The target, a transposase from Bacillales or possibly one domain of it, had this sequence: MPEQELEFRGINRKHLGMYFEELGGKQMTDDFPYVYKSNEWCGAIVREEELSITSTFKVNSVHIRFNASDDMTLKELIKNYRVKTRRIGG

The starting binder, a nanobody of 118 residues, had this sequence: EVQLLESGGGEVQPGGSLRLSCAASGFTIGDYAMHWYRQAPGKQREWVSTILDDGIILYAESVKGRFTISRDNAKNTLYLQMSSLRAEDTAVYYCARNDPFRGLKDVWGQGTLVTVKP

Computed backbone of the complex, before any changes:
């Protein structure tokens, strides 16, 4: 089963979970690992941490594991997910 | 009655290995997402690893490459093979079953203590 793990910065975990729901995933867990499943794919939020960019500038970092039934489904899932995460202003 | 019973904990030297077992009764382990969590003294419970009902396996970063989750459906048992153990792995380890309808861990074992001594 194809898989990929990606890091998303500057977006909180709740929004990252909502994006999976908007793509048709159902939330399967209520804490780490936060798992969202569809018939063809799975998104799992496996880590959230605060990164210190400088001593006074910190940013949220969330690590997400993507799994899908085949490579094309995985590629489409990640493409659509990144569109959700790249929305300007929100 | 649905129950989970952990075993296999003990004392081990740094760099050593242990295999934890979680025997399930009252349900078929392969039908559920199953988790390992751990809790060190004075700390919050921490997720370690998950195996989903479809076989997808997930690891916390702190254990990736050192721990292996697996299950044996014939024995109705979940396993955690731990290797390259470190002092920070000292904790009580719990297995848990996920309720897919509520998203909660609805059945927990009583835990097994792993101590990594210098």
């Amino acid at each position: 089963m194809p898989e990929q793990e990606l890091e998303f910065r500057g977006i909180n975990r709740k929004h990252l979970g909502m994006y999976f729901e908007e793509l048709g995933g159902k939330q399967m867990t209520d804490d780490f690992p936060y798992v969202y499943k569809s018939n063809e794919w799975c998104g799992a939020i496996v880590r959230e941490e605060e990164l210190s960019i400088t001593s006074t500038f910190k940013v949220n970092s969330v690590h997400i594991r993507f799994n899908a039934s085949d490579d094309m489904t995985l590629k489409e899932l990640i493409k659509n997910y990144r569109v959700k995460t790249r929305r300007i202003g929100g | 009655e649905v129950q989970l019973l952990e075993s296999g904990g003990g004392e081990v030297q740094p760099g050593g290995s242990l295999r934890l077992s979680c025997a399930a009764s009252g349900f078929t382990i392969g039908d559920y997402a199953m988790h390992w969590y751990r809790q060190a003294p004075g700390k919050q419970r921490e997720w370690v690893s998950t195996i989903l009902d479809d076989g997808i396996i997930l690891y916390a970063e702190s254990v990736k490459g050192r721990f292996t989750i697996s299950r044996d459906n014939a024995k109705n048992t979940l396993y955690l093979q731990m290797s390259s153990l470190r002092a920070e792995d000292t904790a009580v380890y719990y297995c848990a079953r996920n309720d897919p309808f509520r998203g909660l861990k609805d059945v927990w074992g009583q835990g097994t203590l792993v101590t990594v001594k210098p």

Residues are numbered sequentially along each chain, not by an antibody scheme. Every structure and effect on binding here is a computed prediction, presumably a reasonable guess, and none was measured.

The site spanned several target strands and the neighboring loop around Met28 to Pro33. From the binder's second complementarity-determining region (CDR2), Leu52, Ile56 and Leu58 lay against the strands, while Asp53 and Asp54 paired with target Lys37. In the binder's framework, Trp47 rested on target Phe32, Pro33 and Val46, and Tyr37 hydrogen-bonded to the backbone of that phenylalanine. CDR3 met the target loop near Met28 and Asp30.

Each mutation was made in the working design, the best binder so far, which at first was the starting nanobody.

## Lys105 to Pro

Lys105, in CDR3, formed a salt bridge with target Asp30. The change to Pro was predicted to be about neutral for binding, and it was not kept.

Proline made no steady target contact. Binder His35 and Thr50 also lost their packing against target Pro33, and binder Tyr37 lost its hydrogen bond. The salt bridge may have been worth little, as is common for charge pairs near water, but the contacts do not explain why the other losses were tolerated.

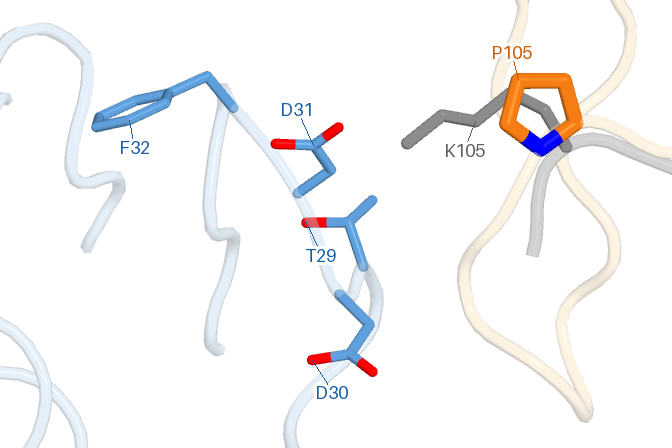
Lys105 to Pro, with the old side chain in gray, the new one in orange, and target Thr29, Asp30, Asp31 and Phe32 in blue. Only one of the repeated predictions is pictured each time, with dashes for its possible hydrogen bonds; the discussion ignores those that don't recur across predictions.

## His35 to Ile

His35, in CDR1, rested against target Pro33. Predicted binding by the Ile mutant trailed far behind that of the working design.

The mutant could not be placed reliably on the target. Isoleucine is branched and nonpolar, and it may have fitted poorly in a space that held a flat, polar ring.

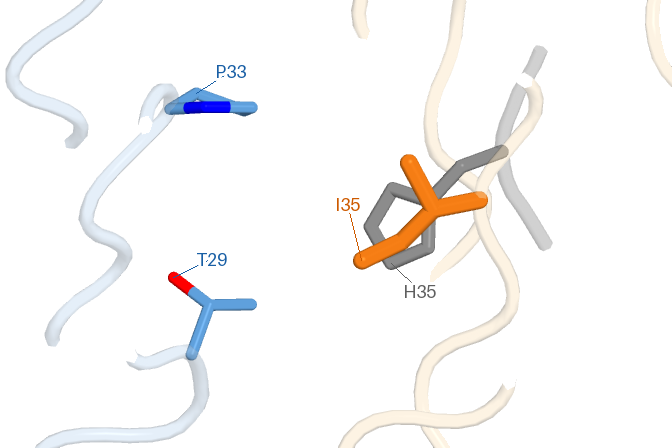
His35 to Ile, beside target Thr29 and Pro33.

## Leu58 to Ile

Leu58, in CDR2, touched target Pro33, Ala44 and Arg65. Mutating it to Ile was predicted to strongly disfavor complex formation.

No dependable arrangement of the complex emerged. The two side chains are isomers, so shape was the likely cause: isoleucine branches closer to the backbone and presents a different surface.

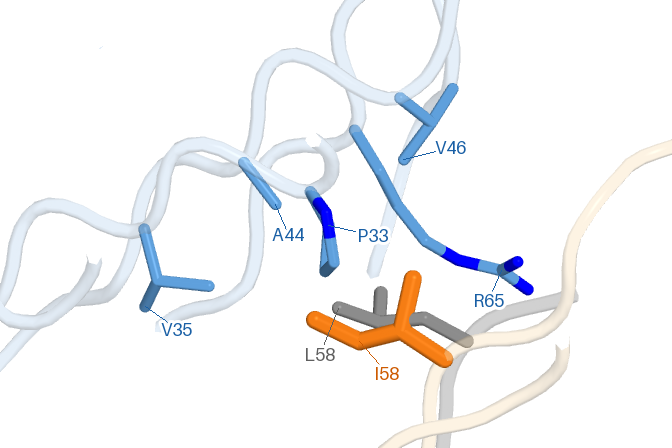
Leu58 to Ile, with target Pro33, Val35, Ala44, Val46 and Arg65.

## Asn98 to Trp

Asn98, in CDR3, hydrogen-bonded to the backbone of target Met28. With Trp in its place, predicted affinity was severely compromised.

The mutant's position on the target was uncertain. The much larger indole ring may have crowded the meeting point of CDR3 and the target loop.

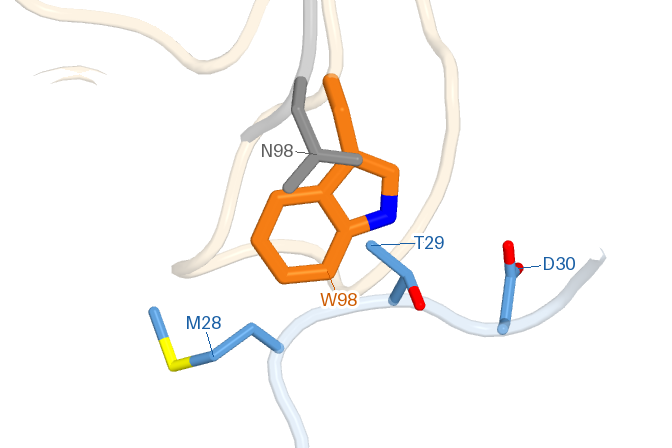
Asn98 to Trp, near target Met28, Thr29 and Asp30.

## Ile56 to Gly

Ile56, in CDR2, lay against target Met1, Cys42 and Asn67. Following its mutation to Gly, the target was expected to be bound far worse than by the working design.

No trustworthy contacts could be assigned. Glycine has no side chain and makes the backbone more flexible, so the close fit to this patch was probably lost.

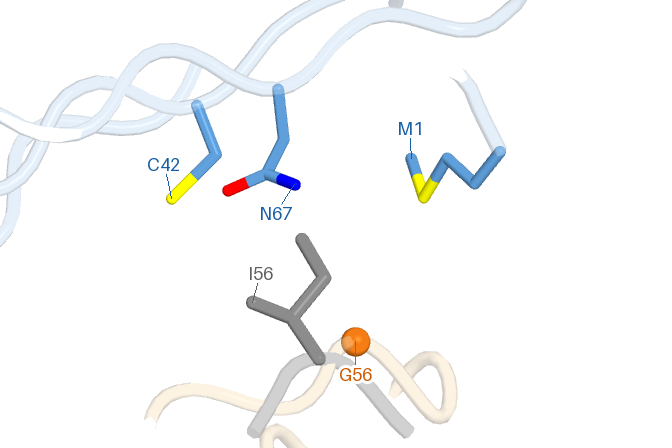
Ile56 to Gly, facing target Met1, Cys42 and Asn67.

## Leu52 to Thr

Leu52, in CDR2, made a hydrophobic contact with target Val35. For the Thr mutant, the interface was predicted to bind much worse.

The modelled complex was too uncertain to interpret. Threonine is shorter and more polar than leucine, and probably could not cover the valine as well.

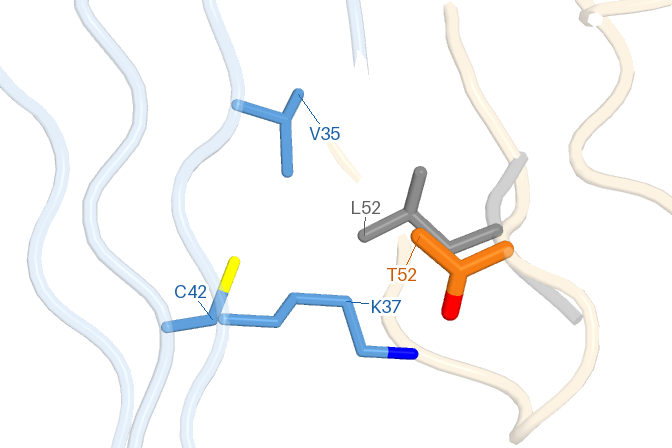
Leu52 to Thr, with target Val35, Lys37 and Cys42.

## Asp53 to Trp

Asp53, in CDR2, formed a salt bridge with target Lys37. The change to Trp was predicted to hurt binding badly.

There was no clear binding geometry. The mutation both removed a complementary charge and added bulk, and either could have been responsible.

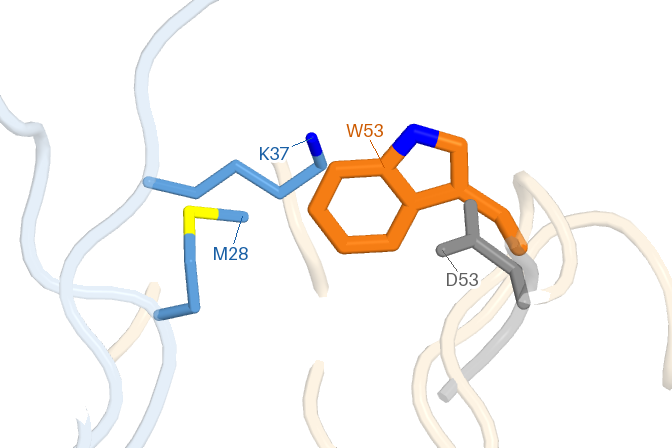
Asp53 to Trp, near target Met28 and Lys37.

## Leu58 to Asp

Leu58, which lay against target Pro33, Ala44 and Arg65, was this time mutated to Asp. The mutant's computed binding fell far short of the working design's.

Its placement was unresolved. Aspartate could in principle pair with the arginine, but together with the Ile mutant, this result suggested that the patch favored leucine's particular nonpolar shape.

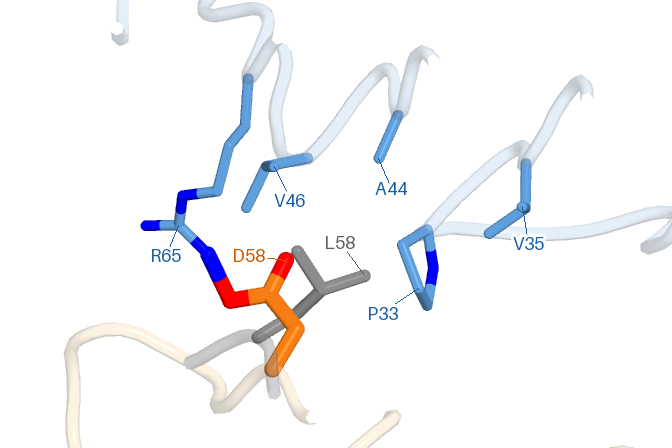
Leu58 to Asp, with target Pro33, Val35, Ala44, Val46 and Arg65.

## Pro100 to Glu

Pro100, in CDR3, only grazed target Lys26 and Met28. In the prediction, mutating it to Glu heavily disfavored complex formation.

No reliable complex was obtained, and such light contacts do not explain so large a loss. Proline may have held CDR3 in shape, or the acidic target loop may have repelled the new negative charge.

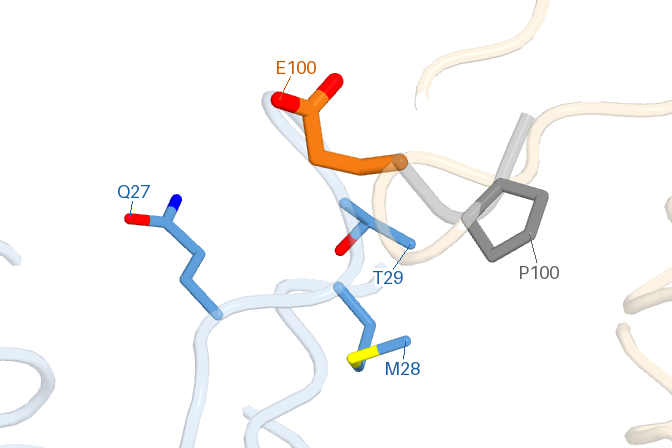
Pro100 to Glu, with the mutant laid onto the working design's pose beside target Gln27, Met28 and Thr29.

## Ile56 to His

Ile56, in contact with target Met1, Cys42 and Asn67, was mutated to His. Computed affinity was greatly reduced.

How this mutant would sit on the target remained unclear. A flat, polar ring was probably a poor match for the space that isoleucine filled.

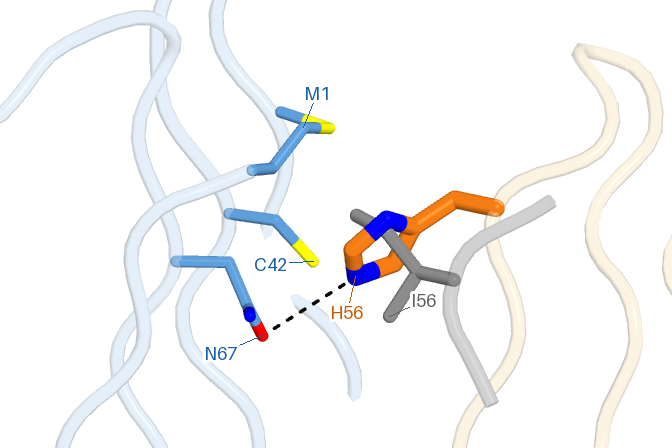
Ile56 to His, facing target Met1, Cys42 and Asn67.

## Ile56 to Leu

The same isoleucine, against target Met1, Cys42 and Asn67, was next mutated to Leu. After this mutation, the target was predicted to be bound far more weakly than by the working design.

Again there was no convincing placement. Leucine preserved size and hydrophobicity, which pointed to isoleucine's branching as the important feature. As at binder position 58, the isomers appeared not to be interchangeable.

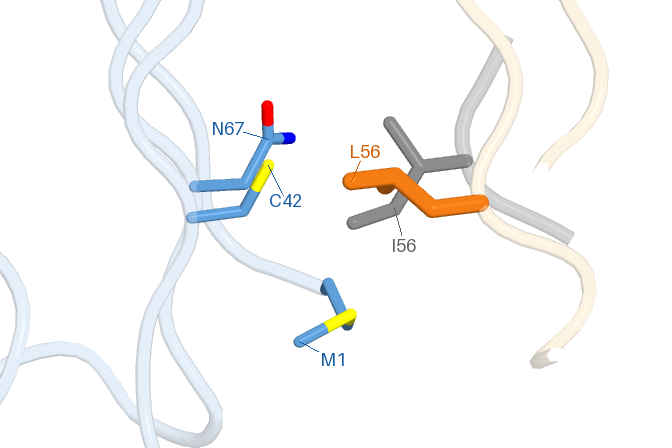
Ile56 to Leu, beside target Met1, Cys42 and Asn67.

## Ile56 to Ser

Ile56 to Ser put a small hydroxyl-bearing side chain at the position that met target Met1, Cys42 and Asn67. This mutant's interface was expected to bind far worse.

Its contacts could not be established. Any hydrogen bond that serine might offer the asparagine apparently could not replace isoleucine's fit. The starting nanobody was still the working design.

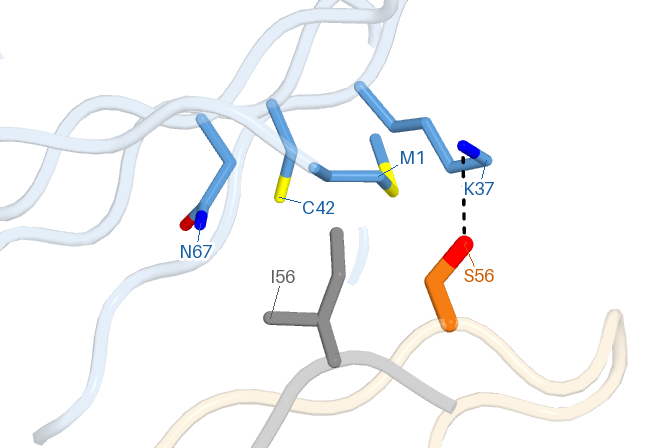
Ile56 to Ser, with target Met1, Lys37, Cys42 and Asn67.

## Asp106 to Lys

Asp106, in CDR3, had no steady contact with the target. The change to Lys was predicted to help binding, and this mutant became the working design.

Lys106 formed salt bridges with target Asp30 and Asp31, so reversing the charge probably turned a mild repulsion into attraction. Elsewhere, binder Ile57 gained a backbone hydrogen bond to target Arg65, and binder Leu104 settled against target Gln27 and Met28. Binder Lys64 also no longer sat close to the like charge of target Arg65. In exchange, binder His35 lost its packing against target Pro33, and binder Asn98 lost its hydrogen bond to target Met28.

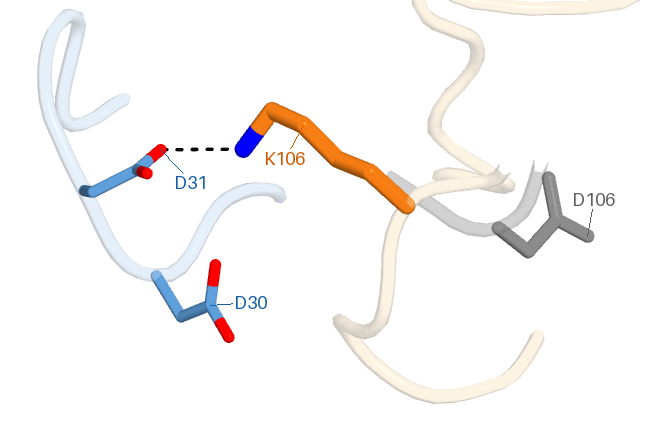
Asp106 to Lys, near target Asp30 and Asp31.

## Ala33 to Phe

Binder Ala33, in CDR1, made no lasting target contact and was mutated to Phe in the design carrying Lys106. Predicted binding far surpassed that of the working design, and the mutation was carried forward.

The new ring nestled against target Met28, Thr29 and Val35. It probably buried a largely nonpolar surface that alanine's methyl group was too short to reach.

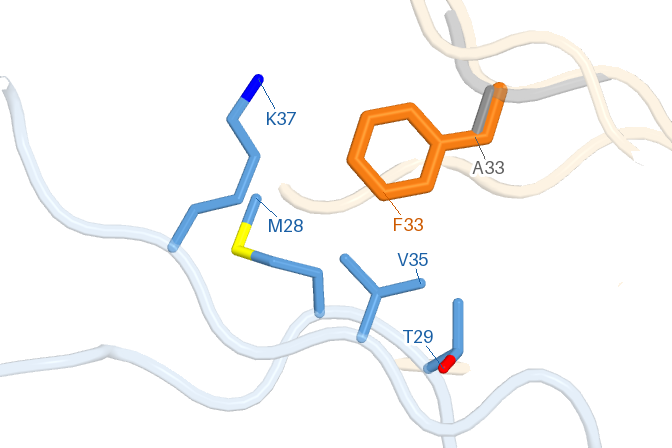
Ala33 to Phe, with target Met28, Thr29, Val35 and Lys37.

## Thr50 to Val

In the working design, now carrying Phe33 and Lys106, CDR2 residue Thr50 lay against target Pro33. Thr50 to Val was predicted to make complex formation much less favorable, and it was not kept.

Valine only brushed the proline, and binder Leu58 lost contact with target Ala44. Because valine is nearly the same shape as threonine, the hydroxyl group may have helped to position this part of the binder, although it showed no hydrogen bond to the target.

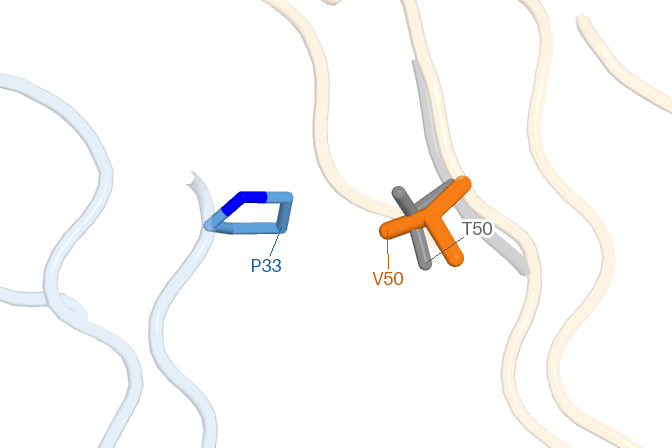
Thr50 to Val, beside target Pro33.

## His35 to Ile, with Phe33 and Lys106

In this working design, binder His35 made only glancing contact with target Thr29 and Pro33. With Ile there, predicted affinity was sharply lower, and histidine was retained.

Isoleucine found no steady contact. Binder Tyr37 lost its hydrogen bond to the backbone of target Phe32, and binder Thr50 came away from target Pro33. Since this mutation fared poorly in both backgrounds, histidine probably supported its neighbors even when it scarcely touched the target itself.

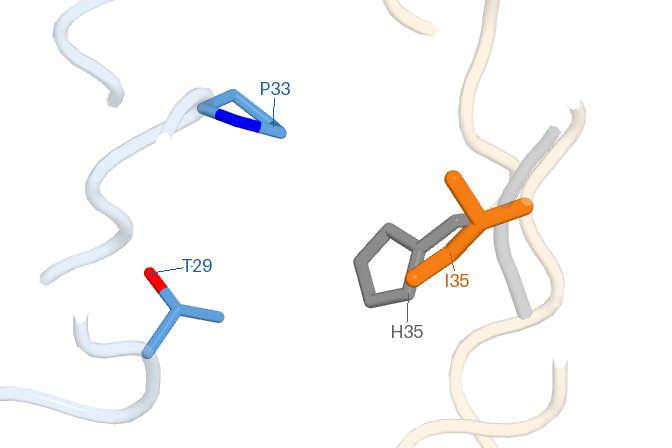
His35 to Ile, shown with target Thr29 and Pro33.

## What this target wants

The best design overall combined Asp106 to Lys with Ala33 to Phe and was predicted to bind far better than the start, with a confidently modelled interface. Its sequence was: EVQLLESGGGEVQPGGSLRLSCAASGFTIGDYFMHWYRQAPGKQREWVSTILDDGIILYAESVKGRFTISRDNAKNTLYLQMSSLRAEDTAVYYCARNDPFRGLKKVWGQGTLVTVKP

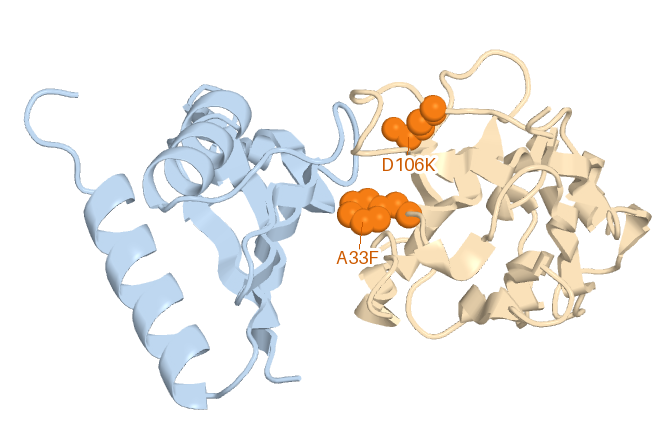
The whole final complex, with the target in pale blue, the binder in pale orange, and binder Phe33 and Lys106 as orange spheres.

The predictions favored a closely fitted nonpolar center. On the binder, that meant an aromatic Phe33 over target Met28, Thr29 and Val35, with Leu52 also against the valine. Binder Ile56 suited target Met1, Cys42 and Asn67, and binder Leu58 suited target Pro33, Ala44 and Arg65. Binder Tyr37, Trp47 and Leu104 made further contacts, though they were never varied.

Around that center, the predictions favored complementary charges: binder Lys106 beside target Asp30 and Asp31, and binder Asp53 and Asp54 beside target Lys37. Framework Glu61 and Lys64 also paired with target Arg47 and Glu5, respectively, though their importance was untested.

The predictions also favored keeping binder His35, Thr50 and Pro100, which may shape the binding surface. They argued against tryptophan at binder positions 53 and 98, against smaller or polar side chains at 52, 56 and 58, and even against exchanging leucine and isoleucine at 56 or 58.